Target, a DUF302 domain-containing protein from Sinorhizobium: MVPSDLENGIASHLSFEQTLARLLHGITRRHLKIFATIDFAADAGSVGMDLRPTAIIIFGNPTIGTHLLQDVQTSALDLPLKVLVYQDSRGEIWITHIDPVTIAERHGLGPEARQAAALMRQLLIELAAEAASR

Starting nanobody, numbered sequentially along the chain: QVQLQESGGGLVQAGGSLRLSCAASGYWSSILLIGWYRQAPGKEREFVAAIFSDGDTNYADSVKGRFTISRDNAKNTVYLQMNSLKPEDTAVYYCAAVLLGRFGGLYWGQGTQVTVSS

The predicted pose of the binder on its target:
């Protein structure tokens, strides 16, 4: 079950690793900065616990991100953008993200930042679609 | 831990060529992306080229047709062949890798200087 603020999720026809690689391909092709990646299943393994494949890529455009932070600094709690790839209990691979328009509403961002959030939403949809199949 | 070591930088005249190497130690099979970024003085670090785990490649528009990225899996090494060099290519070139797994994350080399004289 995906919470309502995560309704942008789509299934991937590719493996977990292949889906992540294609997301990285789409991010670099658009000249976006990769800030970090986190492999939660590997982190769970490091403490002796089991977790199905779960990873995030943290990425964005520092110029756009700085404009949003100059508007409302608490936006840093939800930025930079993140895309999640995970395997569910049925073995299916999913790509999802928090809707950037919801982020803008939560922090009370102004009209210019809300327009940027709409473009960020479209970017995430495109990245996910490209990563979900060959 | 992955360690990335760049080599092959130097001074070259405009129109010339250089080949950069990035040797990776450890965890080569876990690499989702390995490639090159560059940083000129006073500018932010920018993407140059990368090879992905599926064998696909990306290039920045400013280097397409002039630079070629390749890898040698037996040597755990990535190469950047830089042809038709311009003064605008002057920068410190960094090897970067994104890994999956226990030591996953984004890793950087220490950089190698490329200087293109006019």
């Amino acid at each position: 079950m995906v919470p309502s603020d995560l309704e942008n999720g789509i299934a991937s026809h590719l493996s977990f690793e292949q889906t992540l690689a294609r997301l990285l391909h789409g991010i670099t092709r658009r000249h976006l900065k990769i800030f970090a990646t986190i492999d939660f299943a590997a982190d769970a393994g490091s403490v002796g616990m089991d977790l199905r494949p779960t990873a995030i890529i943290i990425f964005g455009n520092p110029t756009i991100g700085t404009h949003l932070l100059q508007d409302v600094q608490t936006s840093a709690l939800d930025l930079p953008l993140k895309v999640l790839v995970y395997q569910d209990s049925r073995g299916e691979i999913w790509i999802t993200h928090i809707d950037p328009v919801t982020i803008a509403e939560r922090h009370g961002l102004g009209p210019e930042a809300r327009q940027a959030a709409a473009l960020m939403r479209q970017l995430l949809i495109e990245l996910a679609a490209e990563a979900a199949s060959r | 831990q992955v360690q990335l070591q760049e080599s092959g930088g130097g001074l070259v005249q405009a129109g010339g060529s250089l080949r950069l190497s990035c040797a990776a130690s450890g965890y080569w099979s876990s690499i989702l992306l390995i490639g090159w970024y560059r940083q000129a003085p006073g500018k932010e670090r920018e993407f140059v080229a990368a090879i992905f785990s599926d064998g696909d490649t990306n290039y920045a528009d400013s280097v397409k047709g002039r630079f070629t990225i390749s890898r040698d899996n037996a040597k755990n090494t990535v190469y950047l062949q830089m042809n038709s060099l311009k003064p605008e290519d002057t920068a410190v070139y960094y090897c970067a890798a994104v890994l999956l797994g226990r030591f996953g994350g984004l890793y950087w080399g220490q950089g190698t200087q490329v200087t293109v004289s006019s």

The site spanned a target helix, carrying E17, L20, L24, H25, T28 and R29, and a neighbouring strand with I34, T37 and D39. The nanobody's CDR1 and CDR2 loops lay against the helix, while CDR3 reached across to the strand. Every structure and binding effect described here was predicted by computation, not measured. Each mutant was built on the best design so far, the current lead, and compared with it.

## Mutant 1: L100F

The binder's L100, in CDR3, rested against target F16, L20 and D39. With phenylalanine there, the mutant ranked lower than the starting design. No reliable pose emerged; perhaps the rigid ring fitted this arrangement less well than leucine.

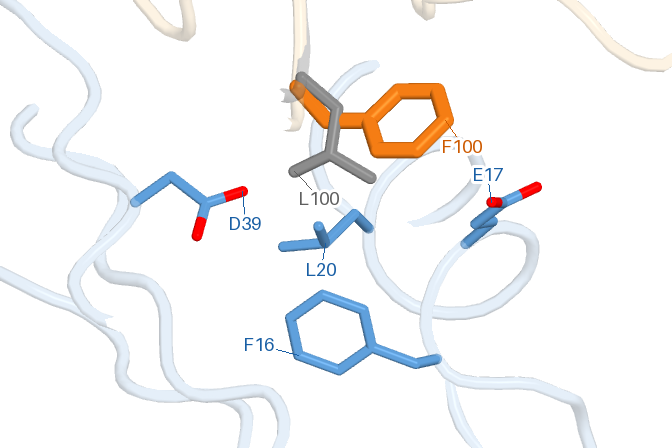
L100F near target F16, E17, L20 and D39, with the old side chain gray, the new one orange and target residues blue. These views use one predicted model apiece and draw its polar contacts as dashes; only those that persist from model to model count as bonds in the text.

## Mutant 2: F52W+G101P

In CDR2, binder F52 lay on target L24 and H25, while the backbone of CDR3's G101 hydrogen-bonded to target D39. The pair ranked far lower, with no dependable placement. Tryptophan adds bulk and proline restricts the backbone, so either could have been responsible.

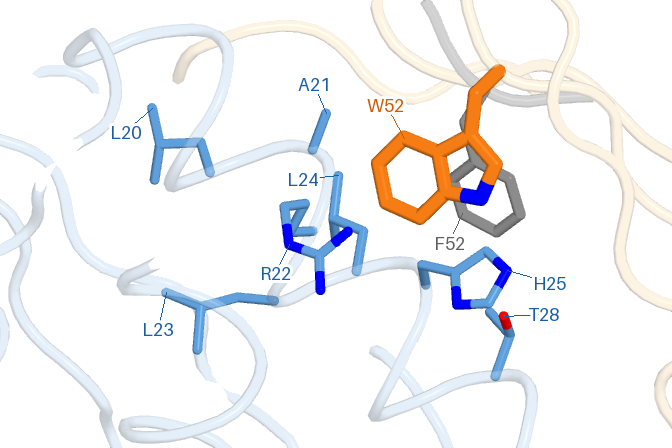
F52W, overlaid on the earlier pose, with target L24, H25 and their neighbours.

## Mutant 3: S53K+L100F

Binder S53, in CDR2, only grazed target E17 and A21, and L100 met F16, L20 and D39. This combination fell far lower in the ranking, and its pose was uncertain. Since L100F alone had cost less, the lysine probably added to the loss.

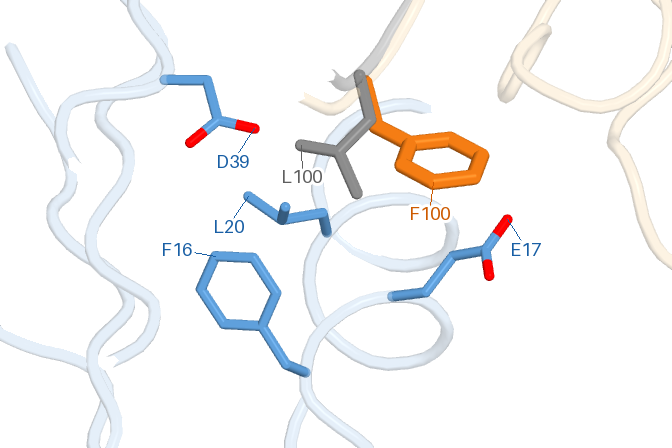
L100F, overlaid on the earlier pose, beside target F16, E17, L20 and D39.

## Mutant 4: F52K+G101Y

These mutations replaced the binder's ring over target L24 and H25 and its glycine bonded to D39. The result ranked far lower and could not be placed with confidence. Lysine may have been a poor cover for that partly nonpolar surface, though the tyrosine's share was unknown.

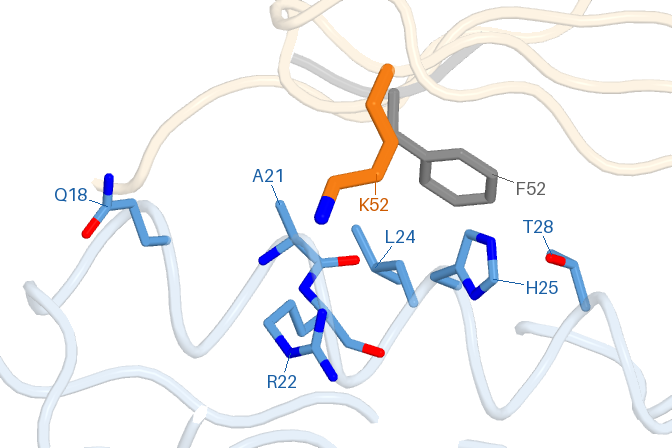
F52K, overlaid on the earlier pose, among target A21, R22, L24 and H25.

## Mutant 5: F52G+L106F

Binder F52 covered target L24 and H25, and L106, in CDR3, touched I34. The mutant ranked lower, without a trustworthy pose. Removing the ring at 52 plausibly sacrificed packing, but the two effects could not be separated.

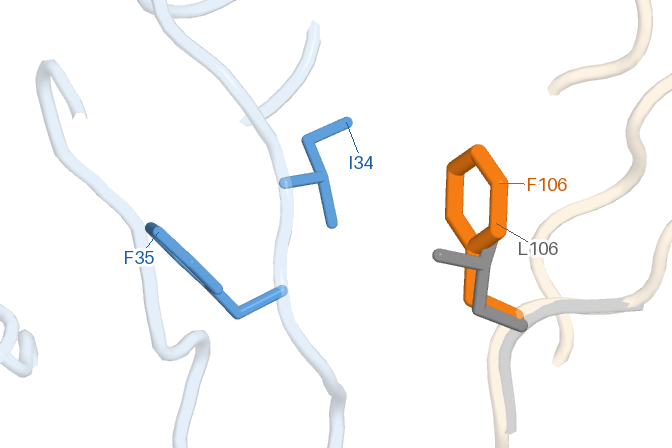
L106F, overlaid on the earlier pose, next to target I34 and F35.

## Mutant 6: G101Y+G105K

Two CDR3 glycines were replaced: G101, bonded to target D39, and G105, which brushed T37. A lower ranking followed, and the binding geometry was unresolved. Glycine permits unusual backbone angles, which this loop may have used.

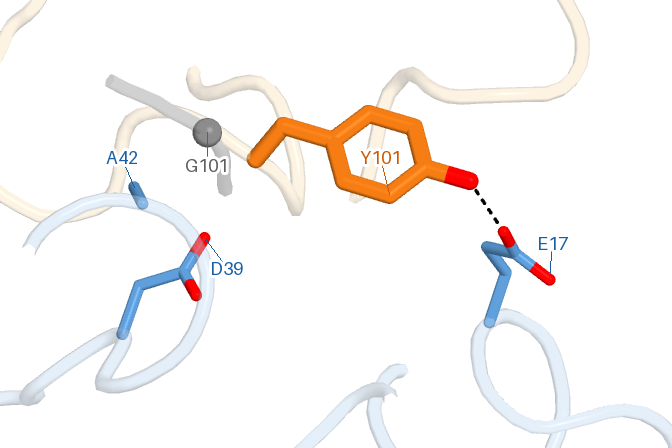
G101Y with target E17, D39 and A42.

## Mutant 7: L100F+R102P

Binder L100 contacted target F16, L20 and D39, whereas nearby R102 scarcely reached A42. Together the mutations ranked far lower and gave no convincing pose. The drop exceeded that of L100F alone, suggesting that proline distorted CDR3 or that the arginine's charge mattered.

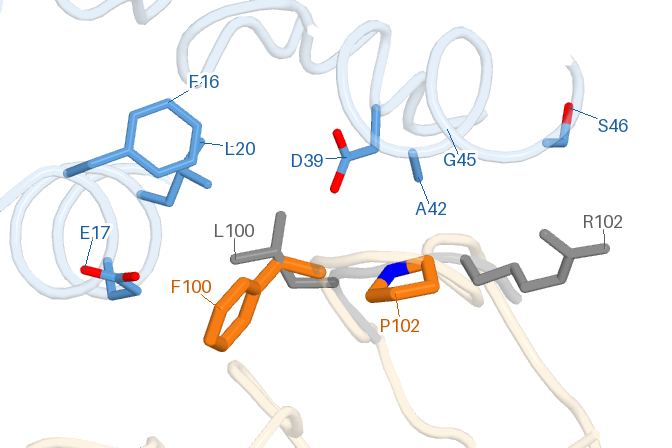
L100F+R102P near target F16, L20, D39 and A42.

## Mutant 8: S53K

Here the binder serine at the edge of target E17 and A21 was changed on its own. The mutant ranked far lower. Lysine might have been expected to pair with E17, but no credible pose formed, and the contacts did not explain the loss.

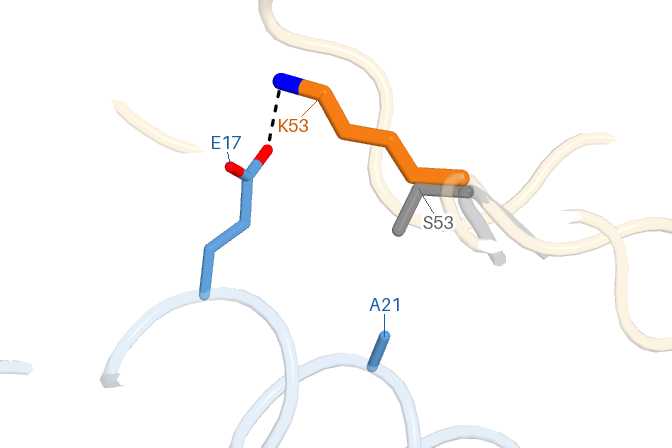
S53K beside target E17 and A21.

## Mutant 9: D56G

Binder D56, in CDR2, made only glancing contact with target H25. Glycine in its place ranked far lower, leaving the pose in doubt. So faint a contact hardly accounted for this; the aspartate may have contributed through charge or loop shape.

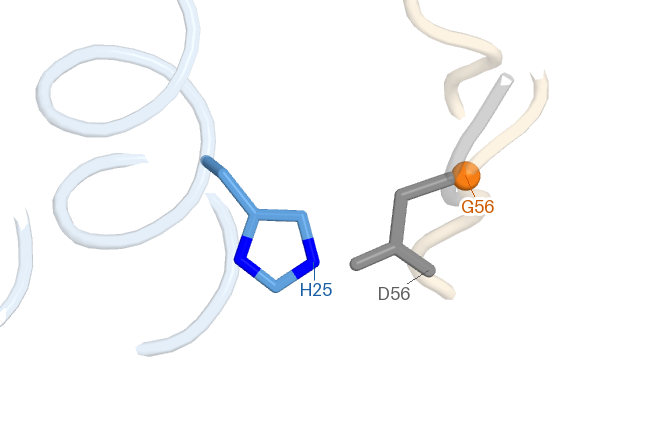
D56G, overlaid on the earlier pose, near target H25.

## Mutant 10: S53K+N58D

Binder S53 skirted target E17 and A21, while N58, also in CDR2, lay against H25 and R29 and hydrogen-bonded to T28. This mutant ranked far higher and became the current lead.

K53 formed a salt bridge with target E17, and D58 formed one with R29 while hydrogen-bonding to H25. The pose shifted: binder L32 and L33 left target L24 for A21, L33 also met H25, and framework F47 lost T28. Complementary charges at both ends of this helical stretch probably anchored the new position. N58D turned S53K from a liability into part of a large gain, although it was never tested alone.

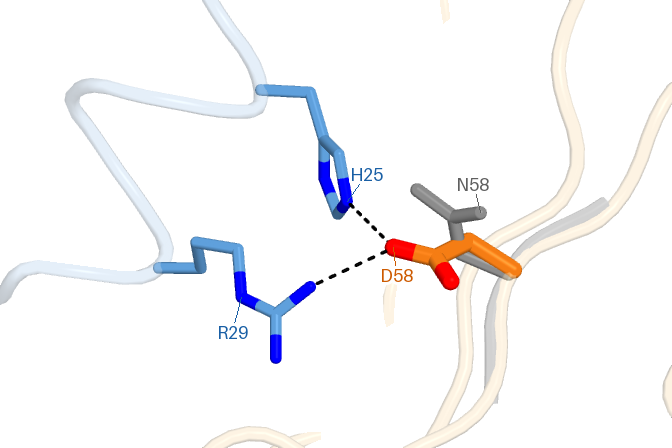
N58D with target H25 and R29, the old binder overlaid on the mutant's pose.

## Mutant 11: L32F+G101T

In the shifted pose, binder L32, in CDR1, touched target E17 and A21, and G101 only skimmed T37 and D39. The mutant ranked about level with the current lead, which was kept. F32 additionally reached L24 and the T101 backbone hydrogen-bonded to T37, but framework R45 lost target H31. Gains and losses may have cancelled.

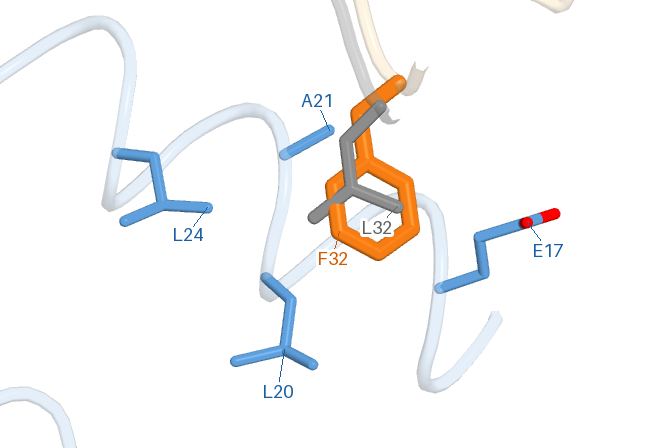
L32F among target E17, L20, A21 and L24.

## Mutant 12: G101N+L106F

Binder G101 lay loosely by target T37 and D39, and L106 now sat on T28. The ranking was essentially unchanged, so neither mutation was retained. N101 found no lasting partner, and F106 kept T28. Binder D54 gained a salt bridge to R22 and L100 reached E17, while L33, Y37 and R45 lost H25, R29 and H31, respectively. The interface seemed to trade contacts evenly.

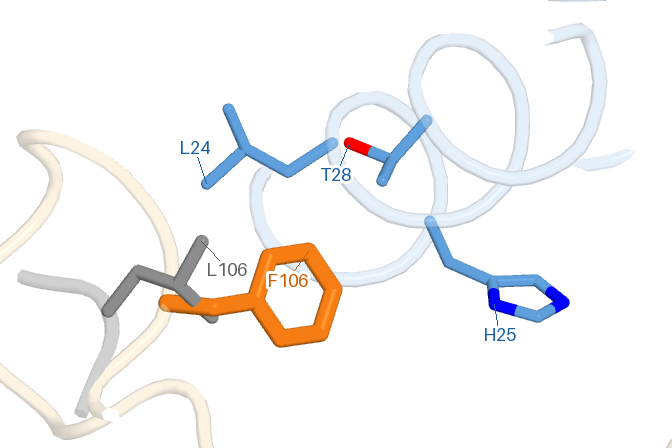
L106F with target L24, H25 and T28, the old binder overlaid on the mutant's pose.

## Mutant 13: L100F

Binder L100 now lay between target L20 and T37. This time phenylalanine ranked higher, and it joined the current lead. F100 kept both partners and added D39 and A55, although binder R45 lost H31. The shifted pose had probably made room for a ring between helix and strands, which would explain why the same mutation fared differently in mutant 1.

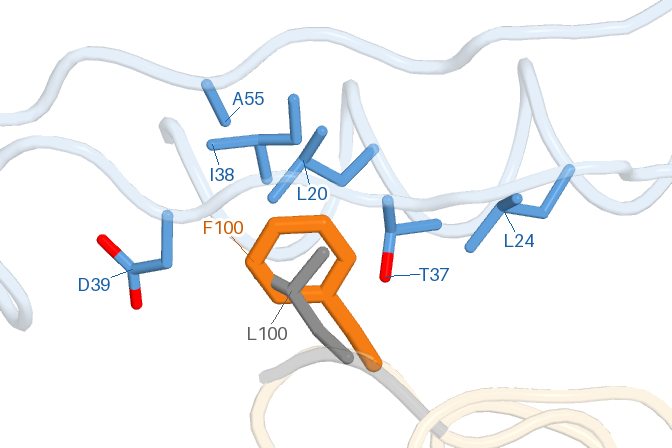
L100F among target L20, T37, D39 and A55.

## Mutant 14: F52H+D54T

Binder F52 rested on target A21, R22 and H25, while D54, also in CDR2, hydrogen-bonded to Q18 and formed a salt bridge with R134. The changes left the mutant far lower in rank, with no reliable pose. Histidine is more polar than phenylalanine and threonine cannot form a salt bridge, so either loss could have mattered.

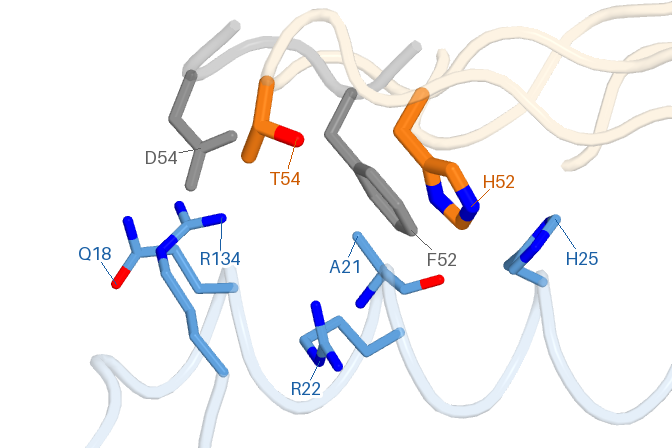
F52H+D54T near target Q18, A21, R22, H25 and R134.

## Mutant 15: L32Y+L33V

In CDR1, binder L32 met target E17 and A21, and L33 met A21 and H25. The pair ranked higher and was carried forward. Y32 extended to L20 and L24, while V33 kept its predecessor's contacts. Binder V98 gained T28 and the G101 backbone bonded to T37, though Y37 stopped packing against R29. A broad ring beside a smaller neighbour may have fitted the helix more closely, but neither mutation was isolated.

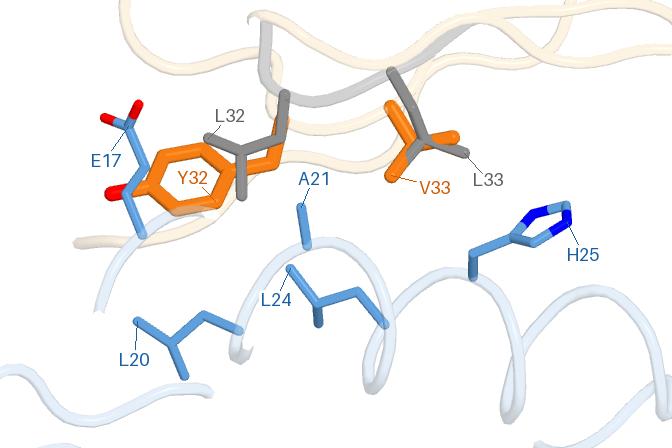
L32Y+L33V against target E17, L20, A21, L24 and H25.

## What the predictions favor

The best design, L32Y+L33V+S53K+N58D+L100F, ranked far higher than the start and had a confidently modelled interface.

Final sequence: QVQLQESGGGLVQAGGSLRLSCAASGYWSSIYVIGWYRQAPGKEREFVAAIFKDGDTDYADSVKGRFTISRDNAKNTVYLQMNSLKPEDTAVYYCAAVLFGRFGGLYWGQGTQVTVSS

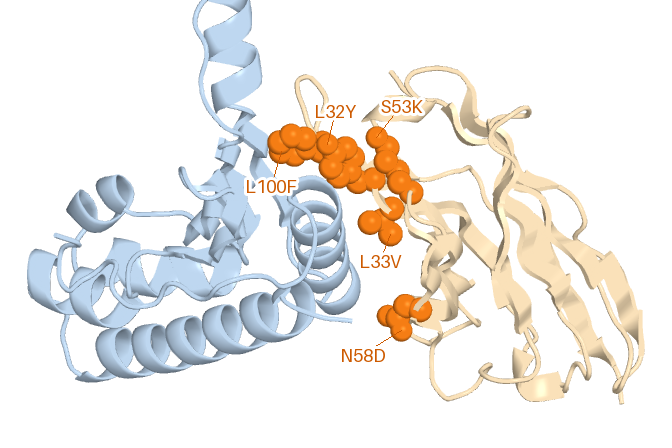
The final complex, with the target pale blue, the binder pale orange and side chains that differ from the start as orange spheres.

The predictions favored matching the target's charges from CDR2: lysine at binder 53 for E17 together with aspartate at 58 for H25 and R29, and aspartates at 54 and 56 for R22, with D54 also reaching Q18 and R134.

They also favored aromatic and nonpolar cover: Y32 with V33 along the helix, F52 over target A21, R22 and H25, and, in the shifted pose, F100 between L20 and the strands. Binder V98, L106 and framework Y37 surrounded target T28, F47 met H25 and R29, and the G101 backbone bonded to T37.

The predictions argued against K53 without D58, F100 in the original pose, and glycine at 56. Every mutant that replaced F52, removed D54 or put proline in CDR3 also ranked lower, though each carried a second mutation that could have shared the blame.